Engineer: The target is UPF0102 protein DFP95_101502: MGEDSSYRLSPSPASAKNSRAAVGKAGEEVAAAHLLQSGYSVEARNWRCRSGEIDLIALDGTTLVVVEVRSRTNPTRFGTAVEAVTPRKCRQVRELATIYLKQRGNAPRSIRFDVVAVTFRDDGSVMEIKHIEGAF

The starting nanobody, numbered sequentially along its chain, is: QVQLQESGGGLVQAGGSLRLSCVASGRTLEDALNVWFRQAPGKERKFVAAIAGTVILYAESVKGRFTISRDNAKNTVHLQMNSLKPEDTAVYYCHSLALGKYNQYWGKGTQVTVSS

In silico complex, binder last:
């Protein structure tokens, strides 16, 4: 009888294209484009230091916006809390932002922490972008 | 140093088409987020379209009429503009954002004028 569903579990080009790393990279690209479309300027993409990485750093006028990007494929049956960020991640991102500000040399008038959650369809197209300002 | 040069602008009647090109020197466009903006006289620059990897995004006002693409061999980003309207009249700017801090560049712009 035909091979079913067990999906063979063997690696395939499709699984490589939908890997968690590839989805994450695509989500960060979508988020950056979304910010530009929304009138932000983007100051840094994938800013790194010894303590970690910030996905995006942008300006909304005079407000410096630190953005955590969340990505997934195949939406759940109901809206999901994909935009939720754990308390540990919130603390980590805030610590990284402090390091970034020390290197920046001039203080912004304010700082905000946003989440951009990107949902992709199976074919790789963008299904939804949720931008939550002040998410943490 | 990195430079972006736009070309392909001009005067066209409504309903016509133009193809803009942005050629980069000093840095590849392949790994960057590449964006077209436009600015009408006296207005703020507005987003038109973006391409990064396989990700493409359009402003709602141009969706279905404009197509952004990248030719990595020529280090060039294109904007194919069809069904042009007088409202599309603007200076069109190429913008490129590489990964990291302060790795962003602007072209000098190319004028597009759509007559009714």
């Amino acid at each position: 009888m035909g091979e079913d569903s067990s999906y063979r579990l063997s690696p395939s080009p499709a699984s490589a294209k939908n890997s968690r790393a590839a989805v994450g990279k695509a989500g960060e690209e979508v988020a950056a484009a979304h910010l530009l479309q929304s009138g932000y300027s983007v100051e840094a993409r994938n800013w790194r230091c010894r303590s970690g990485e910030i996905d995006l750093i942008a300006l909304d006028g005079t407000t410096l916006v630190v953005v955590e990007v969340r990505s997934r494929t195949n939406p759940t049956r109901f809206g999901t809390a994909v935009e939720a960020v754990t308390p540990r991640k919130c603390r980590q991102v805030r610590e990284l932002a402090t390091i970034y500000l020390k290197q920046r040399g001039n203080a912004p008038r304010s700082i905000r922490f946003d989440v951009v959650a990107v949902t992709f369809r199976d074919d790789g197209s963008v299904m939804e972008i949720k931008h939550i300002e002040g998410a943490f | 140093q990195v430079q972006l040069q736009e070309s392909g602008g001009g005067l066209v009647q409504a309903g016509g088409s133009l193809r803009l090109s942005c050629v980069a020197s000093g840095r590849t466009l392949e790994d960057a987020l590449n964006v077209w903006f436009r600015q009408a006289p006296g207005k703020e620059r507005k987003f038109v379209a973006a391409i990064a990897g396989t990700v493409i995004l359009y402003a709602e006002s141009v969706k279905g009429r404009f197509t952004i693409s990248r030719d990595n061999a020529k280090n060039t980003v294109h904007l194919q503009m069809n069904s042009l309207k007088p409202e599309d009249t603007a200076v069109y700017y190429c913008h490129s954002l590489a990964l990291g801090k302060y790795n962003q560049y602007w072209g000098k712009g190319t004028q597009v004028t759509v007559s009714s």

Analyst: The structures and binding outcomes here are all computed predictions, with no measurements behind them.

Engineer: The first swap is A to E at position 98, in CDR3, where alanine grazes target R45. Is binding worse or better?

Analyst: Far worse, by prediction. The variant has no reliable placement on the target. Glutamate could in principle pair with arginine, but this spot may lack room for a longer, charged side chain. The starting design remains our template, the best so far.

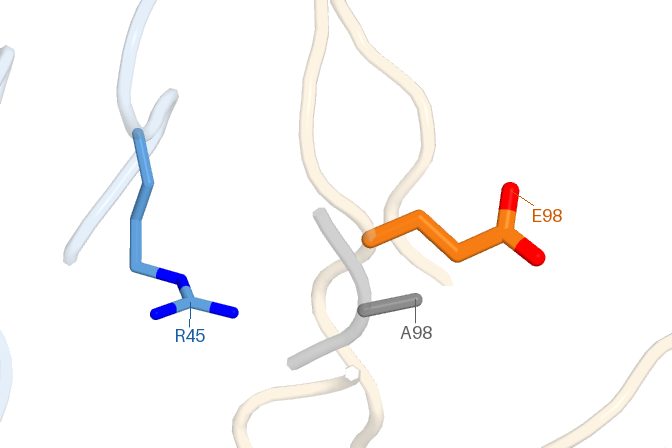
A to E at position 98 beside target R45, with the old side chain gray, the new one orange and target residues blue. The close-ups each come from a single predicted structure, whose polar contacts are dashed; the discussion ignores those that don't recur across predictions.

Engineer: Binder V35 brushes target L36, while binder L97 rests on target V42 and hydrogen-bonds to R45 through its own backbone. Which direction does binding move with V to I at position 35 plus L to P at position 97?

Analyst: Sharply downward in the prediction, with no dependable bound arrangement. Proline restricts the backbone and lacks an amide hydrogen, which may disturb CDR3, but the two swaps cannot be judged separately. Neither is kept.

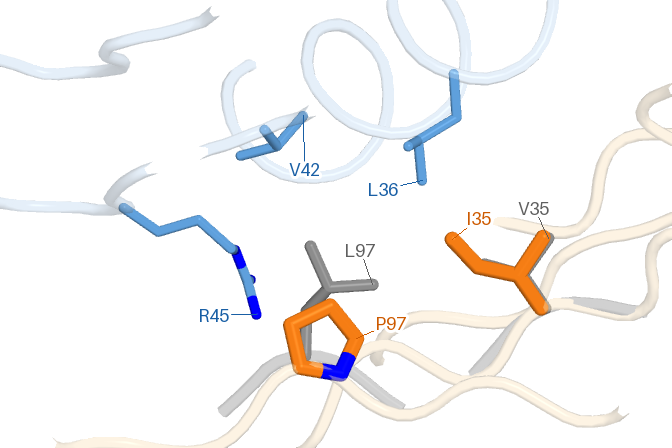
V to I at position 35 and L to P at position 97, overlaid on the template's pose, with target L36, V42 and R45.

Engineer: In CDR2, L57 lies against target helix residues A33 and Q37. For L to M at position 57, what is the direction of any change?

Analyst: Upward: predicted binding improves greatly. Methionine keeps both contacts and reaches target loop residues S5 and Y7. Binder Q104 also settles against target E43 and hydrogen-bonds to its backbone. The flexible, unbranched methionine probably bridges helix and loop better than leucine. This becomes the template.

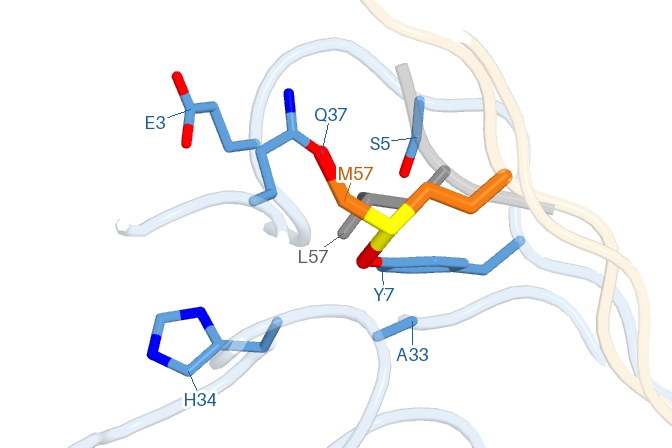
L to M at position 57, with target S5, Y7, A33 and Q37.

Engineer: Binder L99 contacts target R45 and N46, and binder K101 contacts target W47 and Y100. How do you rate L to Y at position 99 with K to Y at position 101?

Analyst: Beneficial, the predictions suggest, and both enter the template. Binder Y99 keeps the same partners, while Y101 lies against target E43 and Y100. Binder Q104 moves its hydrogen bond from target E43 to the V42 backbone, and binder L97 loses a contact with target L36. The rings may offer broader packing surfaces, though neither earns the credit alone.

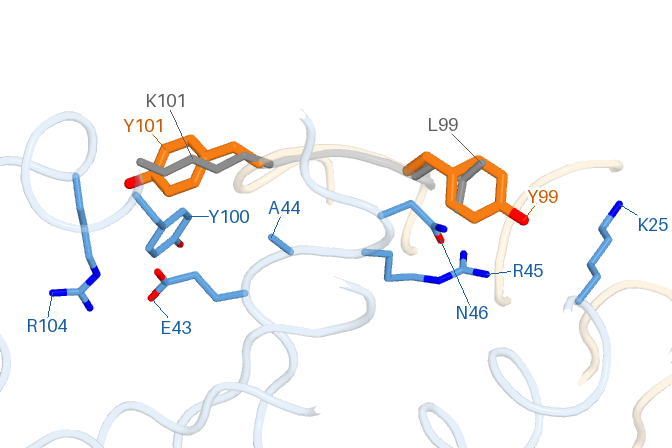
L to Y at position 99 and K to Y at position 101, with target E43, R45, N46 and Y100.

Engineer: CDR2's V55 sits against target helix residues A26, E29 and V30. Is binding worse or better with V to R at position 55?

Analyst: Neither; it is predicted to be about the same. Arginine retains target V30, reaches F120 and hydrogen-bonds to the G124 backbone, but gives up A26 and E29. Binder T54 and M57 also lose contacts. Gains and losses plausibly cancel, and valine stays.

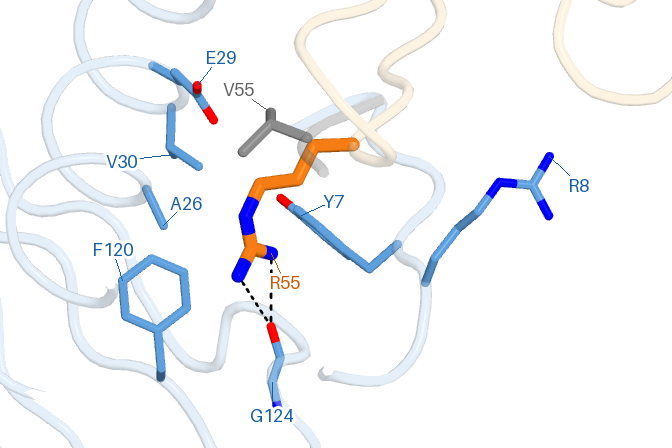
V to R at position 55, with target A26, E29, V30, F120 and G124.

Engineer: Binder T54 meets target S10, and binder Y101 meets target E43 and Y100. Which way does binding move with T to D at position 54 and Y to L at position 101?

Analyst: Downward, as modelled. Aspartate finds no lasting partner, and leucine holds only target Y100. Either the new charge or the missing ring could be responsible. The template stands.

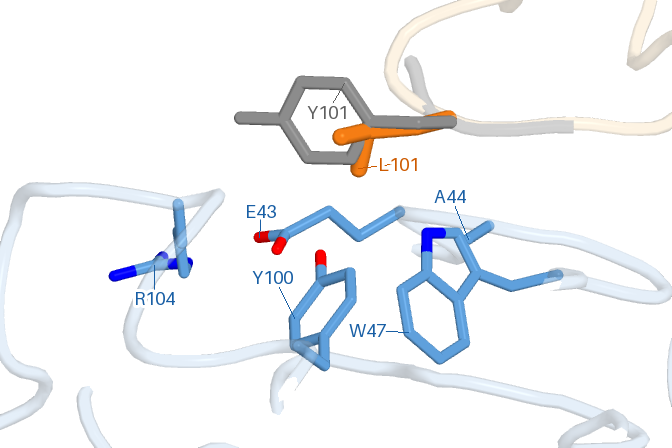
Y to L at position 101, with target E43, W47 and Y100.

Engineer: Binder A52 rests against target E29, and binder Q104 hydrogen-bonds to the backbone of target V42. For A to N at position 52 with Q to F at position 104, indicate any change.

Analyst: Predicted binding deteriorates greatly, so both are dropped. Asparagine gains a hydrogen bond to target E29, but phenylalanine only skims V42 and E43, and binder M57 loses target H34 and Q37. Crowding at 52 or the loss of glutamine's bond may outweigh the gain.

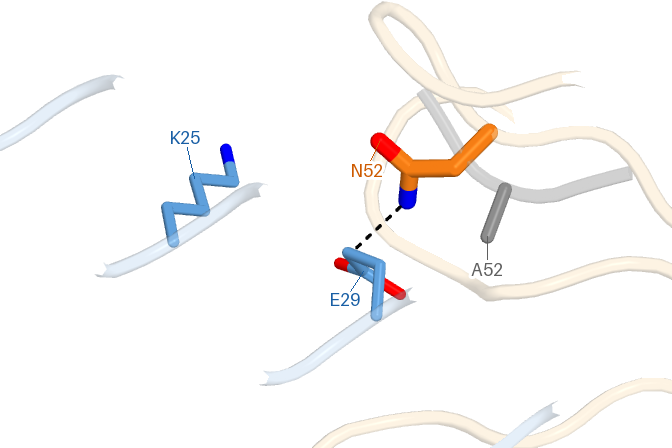
A to N at position 52, with target K25 and E29.

Engineer: Binder G100 shares a backbone-to-backbone hydrogen bond with target R45. Rate G to A at position 100.

Analyst: Very harmful to predicted binding. Alanine loses that bond and hardly meets target R45 and N46. Binder Y101 takes over the backbone pairing but leaves target E43, while binder Y99 comes off target R45. Even a methyl group seems enough to rearrange this loop. Glycine stays.

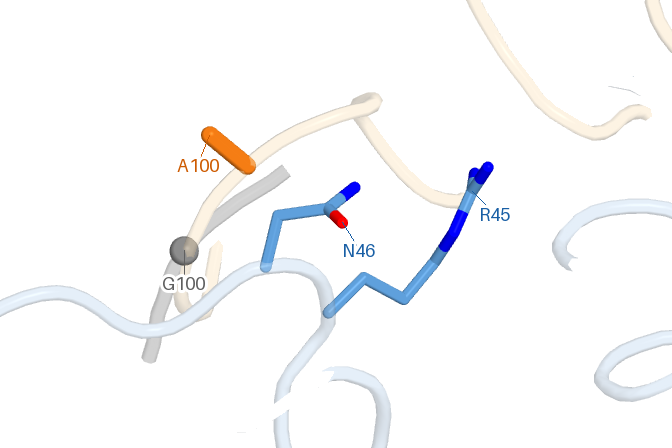
G to A at position 100, with target R45 and N46.

Engineer: Back at binder V55, against target A26, E29 and V30, is binding worse or better with V to I at position 55?

Analyst: Neither; computed binding is essentially unchanged. Isoleucine preserves those contacts and adds target L9, while binder M57 loses target H34. As with arginine, the site appears to accept a larger residue without rewarding it. The template keeps valine.

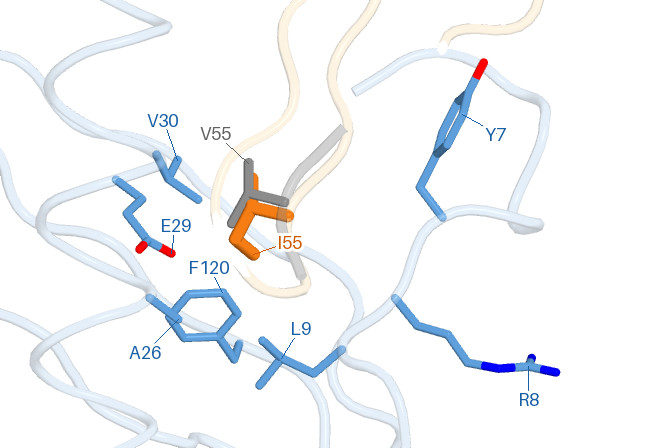
V to I at position 55, with target L9, A26, E29 and V30.

Engineer: Which direction does binding move with A to L at position 52, where the binder's alanine touches target E29?

Analyst: Steeply downward, by prediction, and no trustworthy pose emerges. This swap comes alone, so it suggests there is little room against the target helix, which also fits the asparagine variant. Alanine stays.

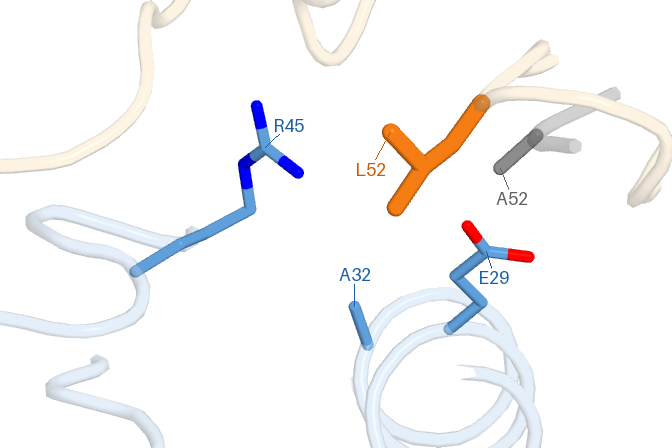
A to L at position 52, with target E29, A32 and R45.

Engineer: Binder M57 contacts target Y7, A33, H34 and Q37, and binder G100 pairs with the backbone of target R45. What change follows M to K at position 57 plus G to N at position 100?

Analyst: A large decline in expected binding. Lysine hydrogen-bonds to target Q37 but loses Y7 and H34. Asparagine keeps the backbone pairing and adds a hydrogen bond to target N46. However, the pose shifts, and binder framework residue F37 leaves target L36. The new polar bonds apparently fail to repay the disturbed packing, though either swap could be the cause. Neither carries forward.

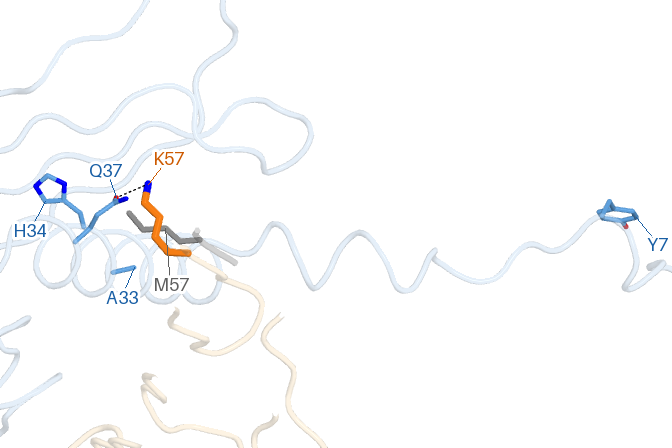
M to K at position 57, with target Y7, A33, H34 and Q37.

Engineer: CDR3's Y102 makes a backbone-to-backbone hydrogen bond with target E43. How do you rate Y to G at position 102?

Analyst: Beneficial, according to the prediction, and it joins the template. Glycine only grazes target E43, while binder Q104 moves its hydrogen bond from the backbone of target V42 to that of E43 and nestles against it. Added flexibility may help the loop settle, but the contacts alone do not explain the gain.

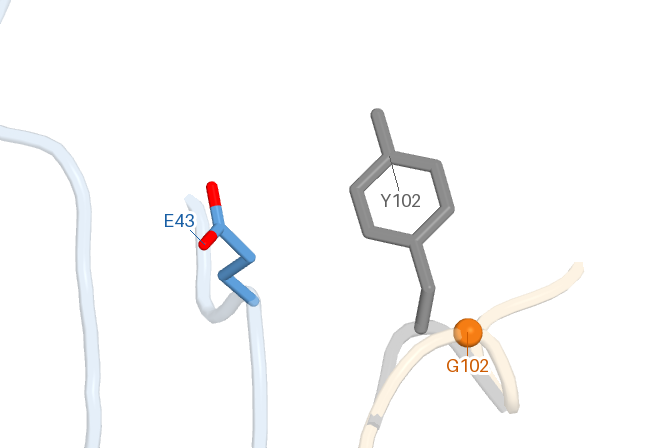
Y to G at position 102, with target E43.

Engineer: CDR2's I56 has only glancing contact with target S6, Y7 and R8. Is binding worse or better with I to N at position 56?

Analyst: Neither; modelled binding stays roughly level. Asparagine just brushes target S6, so this position probably contributes little with either residue. The template is unchanged.

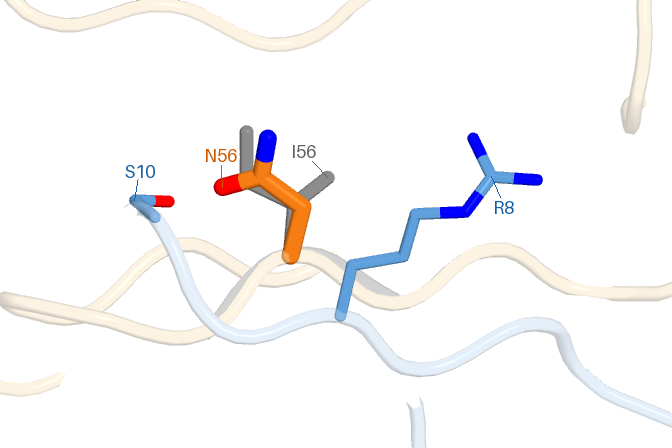
I to N at position 56, with target R8 and S10.

Engineer: Binder L97 lies against target L36 and V42, with its backbone bonded to target R45. Where does binding move with L to D at position 97?

Analyst: Far downward in the prediction, leaving no convincing complex. A charged carboxylate is probably costly to bury against those nonpolar side chains. Leucine stays.

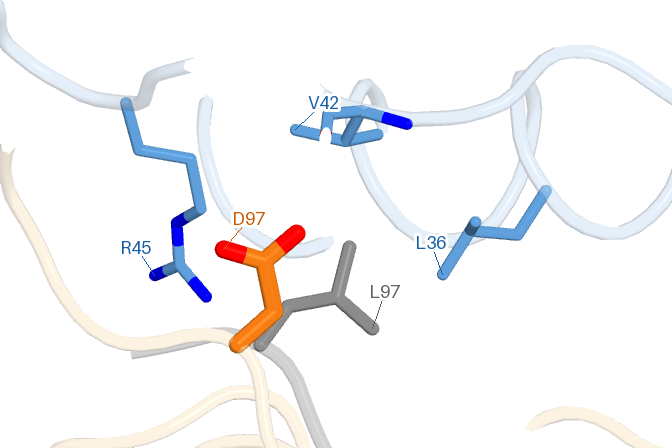
L to D at position 97, with target L36, V42 and R45.

Engineer: Binder V35 lightly meets target L36, and binder Y58 skims target D4, S5, S6 and Q37. For V to F at position 35 with Y to H at position 58, what is the direction of any change?

Analyst: Downward: predicted binding deteriorates severely. Phenylalanine presses against target A33 and L36, but binder F47 loses its contact with L36. Histidine only brushes target S6. The new ring may displace existing framework packing, though an effect from position 58 cannot be excluded. Both are dropped.

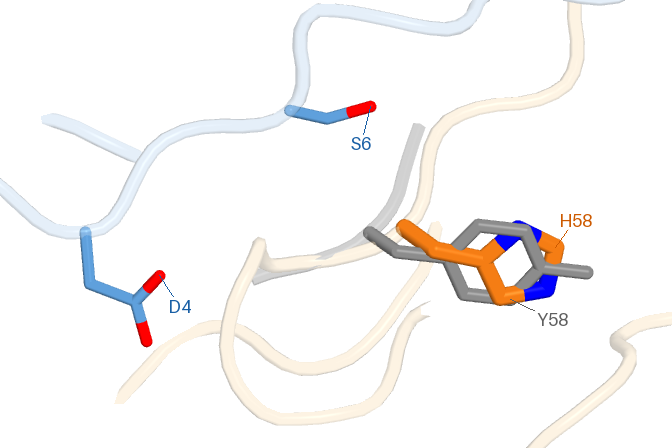
Y to H at position 58, with target D4 and S6.

Engineer: Which design comes out best overall?

Analyst: The one carrying L to M at position 57, L to Y at position 99, K to Y at position 101 and Y to G at position 102. It is predicted to bind far better than the start, with a confidently modelled interface.

Its sequence is: QVQLQESGGGLVQAGGSLRLSCVASGRTLEDALNVWFRQAPGKERKFVAAIAGTVIMYAESVKGRFTISRDNAKNTVHLQMNSLKPEDTAVYYCHSLAYGYGNQYWGKGTQVTVSS

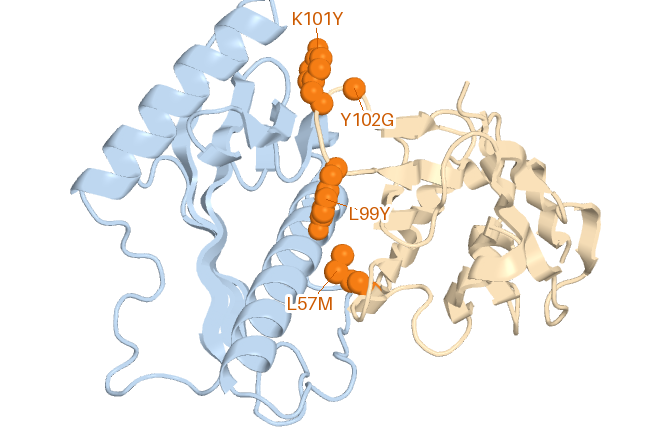
The final complex, with the target pale blue, the binder pale orange and side chains that differ from the start as orange spheres.

Engineer: What does this target want from a binder?

Analyst: The predictions favor nonpolar packing along its helix: binder L33 on target A32, binder F37 and F47 on target L36, and binder L97 across target L36 and V42. In CDR2 they favor a small alanine at 52 and a flexible methionine at 57, spanning target Y7 and A33. Positions 55 and 56 tolerate the swaps tried.

In CDR3 they favor backbone hydrogen bonds from L97 and G100 to target R45, glycine at 102, and tyrosines at 99 and 101, whose benefit is seen only as a pair. Glutamine at 104 supplies a hydrogen bond to the target strand's backbone.

They argue against bulk at binder position 52, acidic residues at 97 or 98, and replacing glycine at 100. Larger residues at 35 and proline at 97 are also suspect, though only from combined swaps. Preserving the existing fit appears to matter more than adding a hydrogen bond.